Target, a putative phosphoribosyltransferase family protein from Synechococcales: MRVLSWAQFDQAVQQLASRFAGSAVTGVYGVPRGGLCLAVALSHAIDRPLLSAPEPSALIVDDVYETGRTLQALKAEVPQASFAVWVSKGHPDWWVAVEVAESSEWLVFPWENLELARADEQEYRASRCL
Binder at the outset, an 87-residue minibinder: GEEKEEEAEEAFEESFDLDEFWDAAKDITFDIARNGSDSQRQLAFQILFKLAELKDAVEKGDEKATRKLAKEIDKEFRELLKAIEEQ

Here is the predicted structure of the unmutated complex.
Amino acid sequence: MRVLSWAQFDQAVQQLASRFAGSAVTGVYGVPRGGLCLAVALSHAIDRPLLSAPEPSALIVDDVYETGRTLQALKAEVPQASFAVWVSKGHPDWWVAVEVAESSEWLVFPWENLELARADEQEYRASRCL
Amino acid sequence: GEEKEEEAEEAFEESFDLDEFWDAAKDITFDIARNGSDSQRQLAFQILFKLAELKDAVEKGDEKATRKLAKEIDKEFRELLKAIEEQ
Repeated sequence: MRVLSWAQFDQAVQQLASRFAGSAVTGVYGVPRGGLCLAVALSHAIDRPLLSAPEPSALIVDDVYETGRTLQALKAEVPQASFAVWVSKGHPDWWVAVEVAESSEWLVFPWENLELARADEQEYRASRCL
Repeated sequence: GEEKEEEAEEAFEESFDLDEFWDAAKDITFDIARNGSDSQRQLAFQILFKLAELKDAVEKGDEKATRKLAKEIDKEFRELLKAIEEQ
């Protein structure tokens, strides 16, 4: 289990803000629910509106890219948008990632309940030979 | 009892403005993201997560989920405002 802190969140926001500062993105849209924290912080950091829906030139953010189903659908809908995540499980392609993690890692984001996340991981590992 | 609880639920639903709650929660989470403690940030973003769930419940017409989430959000939002004022 890899526990991500609010201090690491702030660093991730700063890295993404530096990456997209001065870009022509029209605003920041966070994929509900996990992308909302990043979107709020990034909207402030790059001084662009927080968007309630995807836009053609938006910066679209999520907490993690794992299967990519949601972000792939959005990429098809708004192909000119920019895409970023905090953690990518696998090598980034058309999206930007602050960190890359192994697909087997159990991530706990700072807005999640750590006690419940530890219990869920233990149940998962107990159900498998891990 | 039940009659007072039902009347309160009807009054809340009639006065509820999802867009107004969303705007207020967004503004408060911006301030907390800049100036809040880790625990305040966690509470603020948990409220935003429930607002996103509420938006989905309203769009689906799930009235039981809508009422439950709205009550939880109202309670947690009052707790957040109190915590901010004590800072």

The target sequence may be one domain of the full protein. The surface of interest combines two helical stretches, W6 to D10 and R33 to H44, with two loops, L50 to S52 and P110 to N113. It is largely nonpolar, with W6, F9, L36, V40, L50 and W111 supplying most of the greasy area. Charge sits among these residues too: R33 is positive and D10 negative, while H44 offers a polar ring. A binder here has to cover the nonpolar surface without leaving the charged groups badly matched.

The structures and outcomes below are all computed, none measured: a structure prediction model scores each interface, and that score decides whether a replacement counts as helping or hurting. At the outset the model finds no placement of the binder that it trusts, so the early contacts are unknown. Each step is compared with the working design, meaning the best version so far.

The first step is R41Q, on the binder's third helix. The replacement is predicted to destabilize the complex, and the working design stays as it is. Glutamine is polar like arginine but has no positive charge. With no trusted placement before or after, there are no contacts to explain the loss.

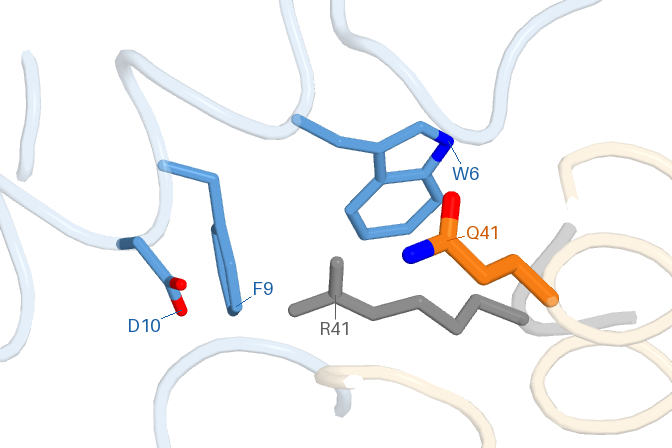
R41Q on the binder, with the old side chain gray, the new one orange and target residues W6, F9 and D10 blue. In every panel, a dashed line is a polar contact in that particular model; the discussion ignores those that don't recur across predictions.

Next, K26D and F30M go together into the second helix. Predicted binding is essentially unchanged, and neither replacement is kept. One reverses a charge and the other trades an aromatic ring for a flexible, nonpolar chain. The binder still has no reliable placement, so what each does alone cannot be told.

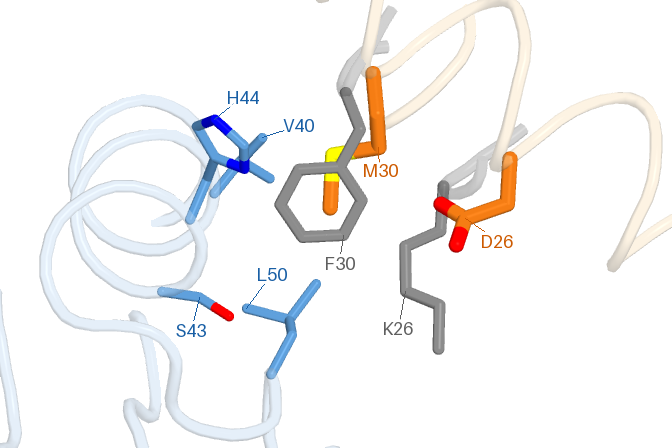
K26D and F30M on the binder, near target residues V40, S43, H44 and L50.

F30Y on the second helix and F49L on the third are made together. The pair is superior by the score, and both carry forward. The contacts now become readable: binder Y30 lies against target V40, A41 and H44 and hydrogen-bonds to H44, while binder L49 rests on R33, L36 and W111. Tyrosine plausibly suits a spot that is part nonpolar and part polar, and leucine suits a nonpolar one. Since the two arrive together, the gain cannot be assigned to either.

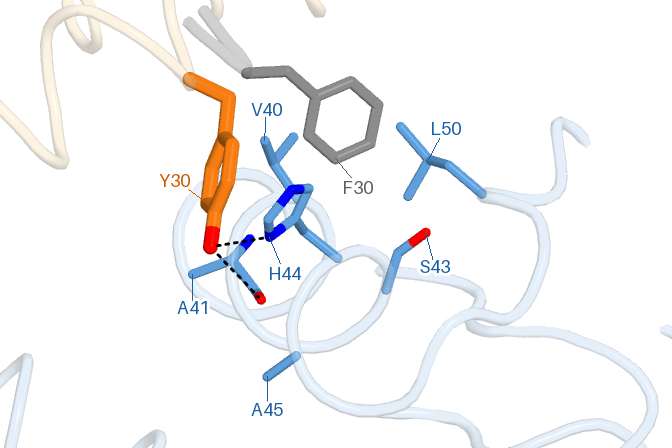
F30Y, the second-helix half of the pair, near target residues V40, A41, H44 and L50.

R34K, near the end of the second helix, leaves predicted binding unchanged, so R34 stays. In the working design R34 has only marginal contact with target H44, and lysine has no steady contact at all. Both side chains are positive, and there was little interaction here to lose, which probably accounts for the flat result.

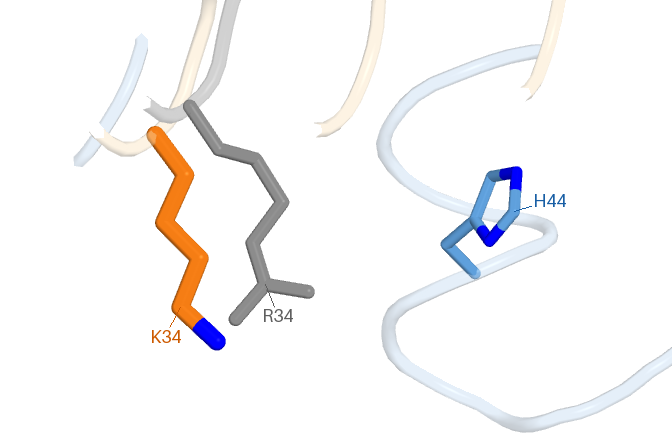
R34K on the binder, beside target residue H44.

L49E returns to the third helix, and predicted binding is greatly reduced. The replacement is dropped. Leucine had been covering R33, L36 and W111; with glutamate the model no longer finds a placement it trusts. A negative charge might be expected to welcome R33, but it is a poor match for L36 and W111, and that mismatch is the likelier reason for the loss.

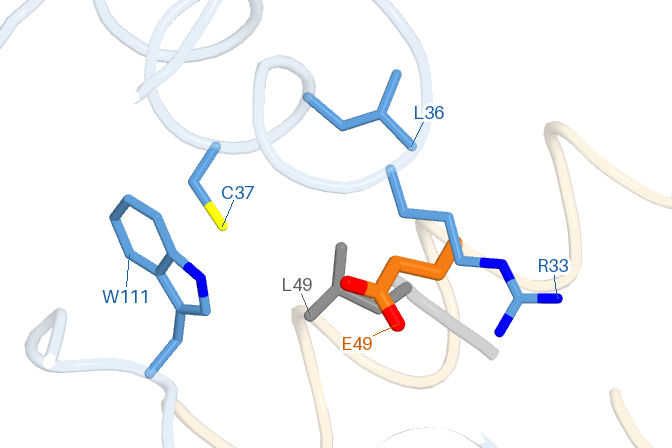
L49E on the binder, facing target residues R33, L36, C37 and W111.

Y30H and R41Y are tried as a pair, one on each of the two contacting helices. Together they are predicted to destabilize the complex severely, and the working design keeps Y30 and R41. Before the change, Y30 covers V40 and A41 and reaches H44 with a hydrogen bond, while R41 lies on W6 and forms a salt bridge with D10. Afterwards no contact can be trusted. Losing the positive charge opposite D10 may contribute, but the pair does not show which replacement does the damage.

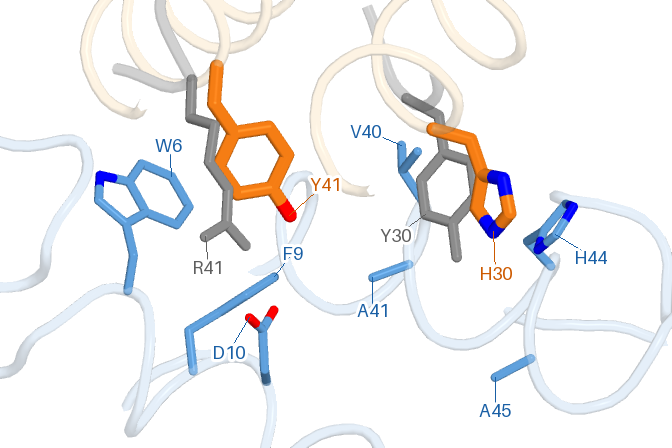
Y30H and R41Y laid onto the earlier design's pose, near target residues W6, D10, V40, A41 and H44.

D38E, at the start of the third helix, leaves predicted binding unchanged, and D38 is retained. Aspartate rests on target W6, and its backbone also hydrogen-bonds to that residue. Glutamate keeps the contact with W6 but not the backbone hydrogen bond. The two side chains share a negative charge and differ little in size, which may be why the score hardly moves.

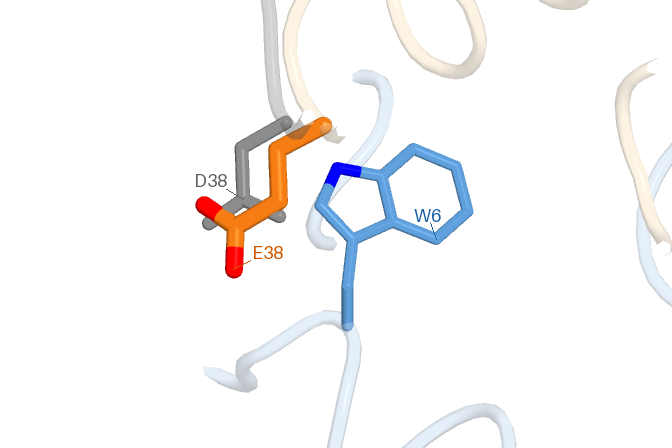
D38E on the binder, against target residue W6.

K26I, on the second helix, is superior by the score and joins the working design. Lysine and isoleucine both lie against target L50, so the partner is the same and only the chemistry differs. Isoleucine is nonpolar throughout, whereas lysine ends in a charge that leucine cannot answer; that is a reasonable explanation for the gain.

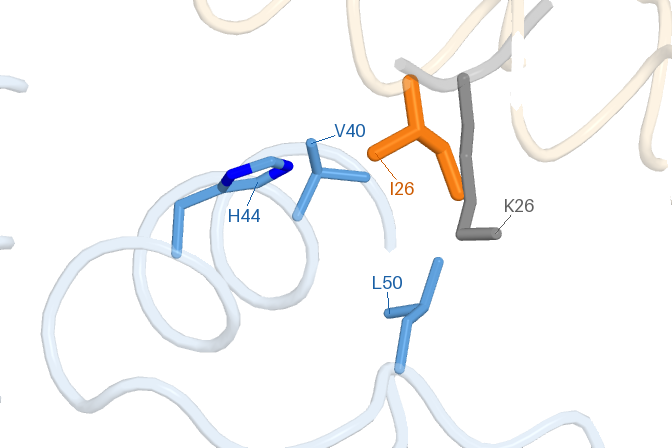
K26I on the binder, near target residues V40, H44 and L50.

F45I, in the middle of the third helix, reduces predicted binding sharply, so F45 stays. The phenylalanine touches W6, F9, C37 and W111, joining both ends of the target's nonpolar surface. Isoleucine is also nonpolar, yet the trusted placement disappears. Greasiness alone therefore seems insufficient here, and the missing piece is probably the size and aromatic character of the ring.

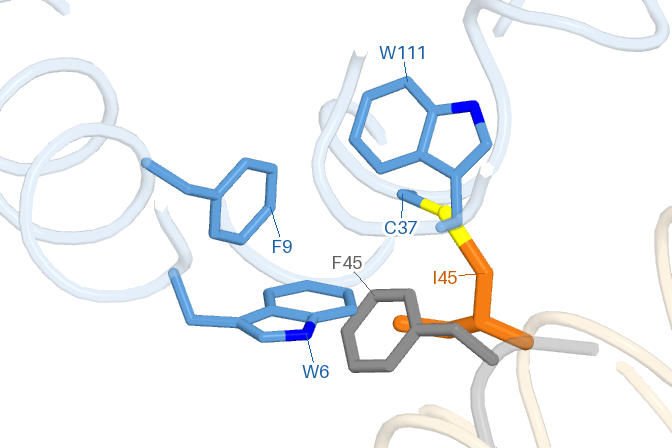
F45I on the binder, among target residues W6, F9, C37 and W111.

L49Y tests an aromatic side chain where leucine sits. It is far inferior by the score and is not kept. Leucine contacts R33, L36, C37 and W111; tyrosine holds on to R33 alone. The larger, more polar side chain probably does not fit the space that leucine fills.

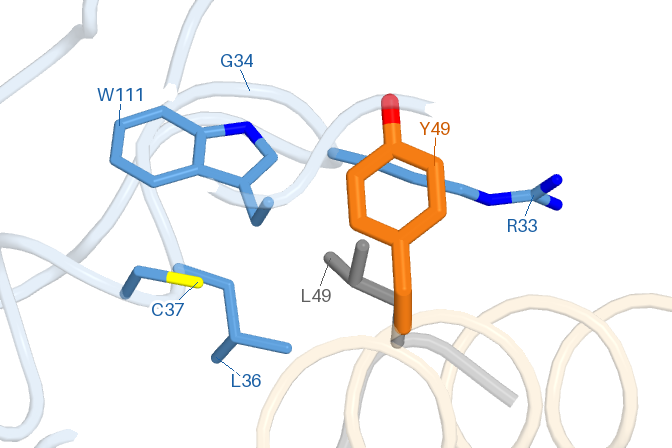
L49Y on the binder, near target residues R33, L36, C37 and W111.

L18F, at the beginning of the second helix, is predicted to stabilize the complex and is carried forward. Neither side chain has a steady contact with the target, and binder I26 even loses its contact with L50. The contacts do not explain this gain. An effect within the binder itself is possible, but nothing here shows one.

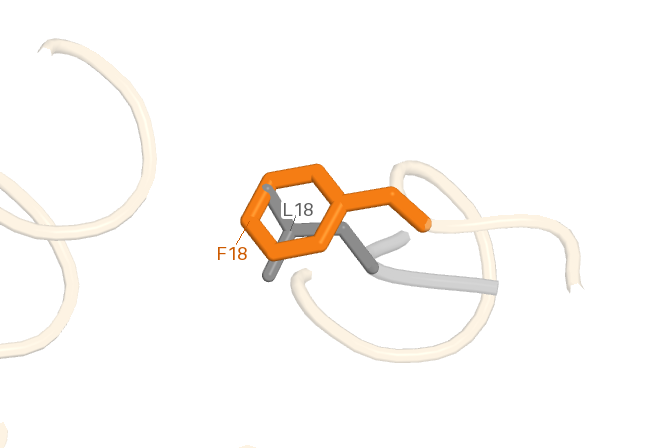
L18F on the binder, with no target residue close enough to be drawn.

F45Y keeps the aromatic ring and adds a hydroxyl. Predicted binding is reduced, though less severely than with isoleucine, and F45 stays again. Tyrosine still touches W6, F9 and C37 but loses W111. Elsewhere, binder L48 gains V40 while binder W22 loses L50. The likeliest reason is that a polar group is unwelcome in such nonpolar surroundings.

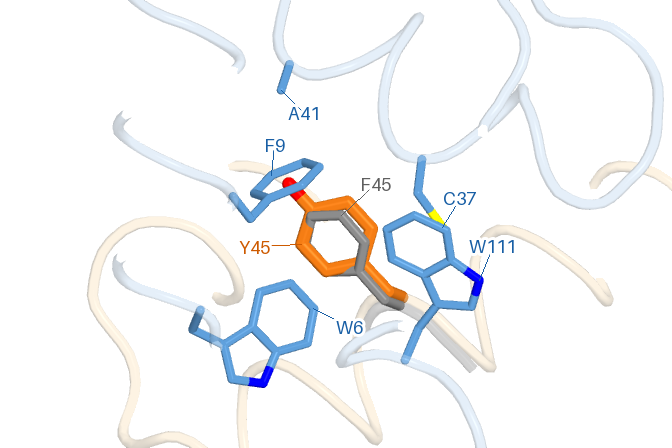
F45Y on the binder, among target residues W6, F9, C37 and W111.

D23F, on the second helix, improves predicted binding by a large margin and enters the working design. Aspartate has no steady contact with the target, whereas phenylalanine covers L50, L51 and S52. Nearby, binder I26 now touches L36 and L50, and binder A52 touches R33, while W22 gives up L50. Exchanging an idle charge for a large nonpolar ring beside two leucines fits the size of the gain.

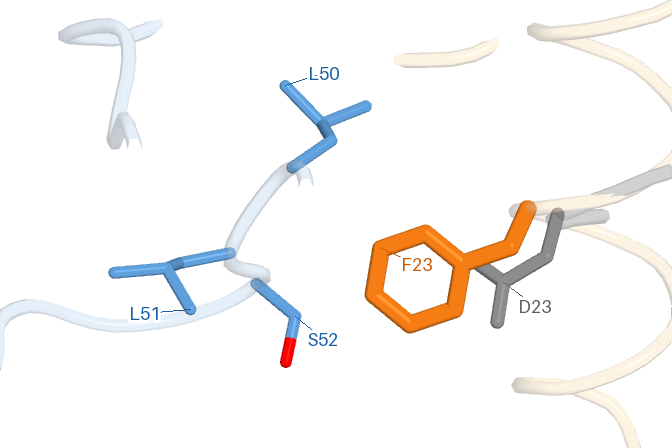
D23F on the binder, against target residues L50, L51 and S52.

L49M and E53L are made together on the third helix, and predicted binding is unchanged; neither is adopted. Methionine keeps the R33 and C37 contacts and adds W111. Leucine at 53 still lies against R33 but gives up glutamate's salt bridge with it. A small gain at one position could be hiding a small loss at the other, so the result shows only that the pair is tolerated.

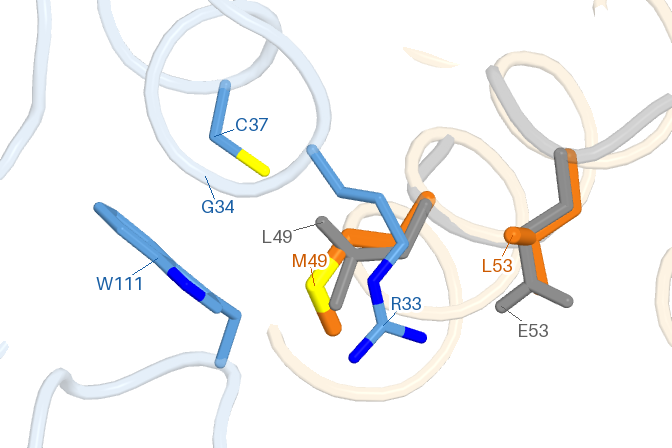
L49M and E53L on the binder, near target residues R33, C37 and W111.

T66A, on the fourth helix, does not shift the score appreciably, and T66 remains. Neither side chain has a steady contact with the target, so a flat result is unsurprising.

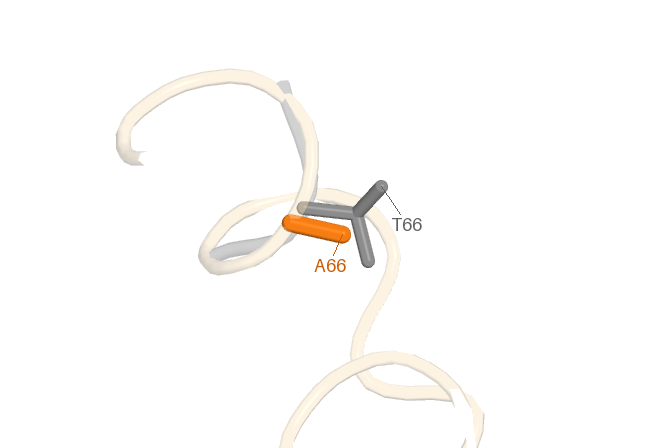
T66A on the binder, with no target residue close enough to be drawn.

R41K gives a variant level with the working design, and R41 is kept. Lysine still lies against W6 but no longer forms the salt bridge with D10. The positive charge is preserved, which may be enough at this position; the salt bridge itself does not appear essential to the score.

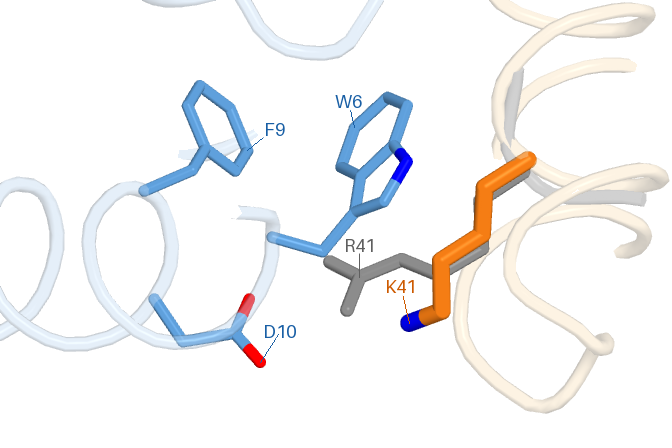
R41K on the binder, near target residues W6, F9 and D10.

Q42R, one position along, also leaves predicted binding unchanged and is not adopted. Both side chains lie against W111 and hydrogen-bond to the backbone of E112. With the same contacts on either side of the change, an even score is what one would expect.

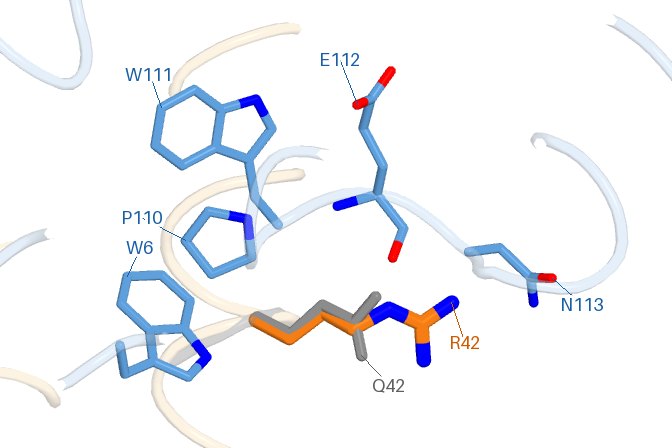
Q42R on the binder, near target residues W111, E112 and N113.

The best design overall is the one that emerges from D23F. It carries F30Y, F49L, K26I, L18F and D23F, scores far above the starting binder, and has an interface the model places with confidence: GEEKEEEAEEAFEESFDFDEFWFAAIDITYDIARNGSDSQRQLAFQILLKLAELKDAVEKGDEKATRKLAKEIDKEFRELLKAIEEQ

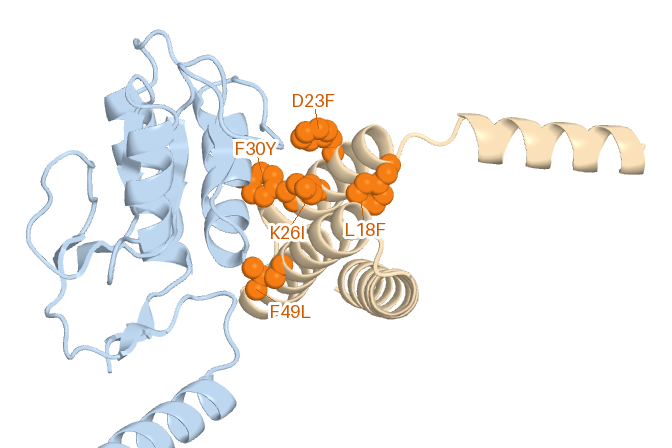
The whole final complex, with the target pale blue, the binder pale orange and the side chains that differ from the start shown as orange spheres.

For this target, the predictions favor a binder that lays two helices over the nonpolar surface. On the third helix, position 45 wants phenylalanine: isoleucine and tyrosine both lose ground among W6, F9, C37 and W111. Position 49 wants a compact nonpolar side chain. Leucine serves well and methionine is tolerated alongside E53L, but glutamate and tyrosine are to be avoided.

On the second helix, positions 23 and 26 favor nonpolar side chains near L50, phenylalanine at the first and isoleucine at the second. Tyrosine at 30 suits V40, A41 and H44 in the model, though its own share of the gain was never isolated. Phenylalanine at 18 also helps, for reasons the contacts do not reveal.

Around the edge, the chemistry is more forgiving. Position 41 is best kept positive beside W6 and D10: lysine matches arginine, while glutamine scored worse, albeit before there was a trusted placement. Position 38 accepts either acid, and 42 accepts glutamine or arginine. Binder D27, which hydrogen-bonds to H44, and Q46, which hydrogen-bonds to the backbone of W111, look useful in the final model but remain untested. The clearest thing to avoid is putting charge or misfitting bulk where the target offers a nonpolar surface.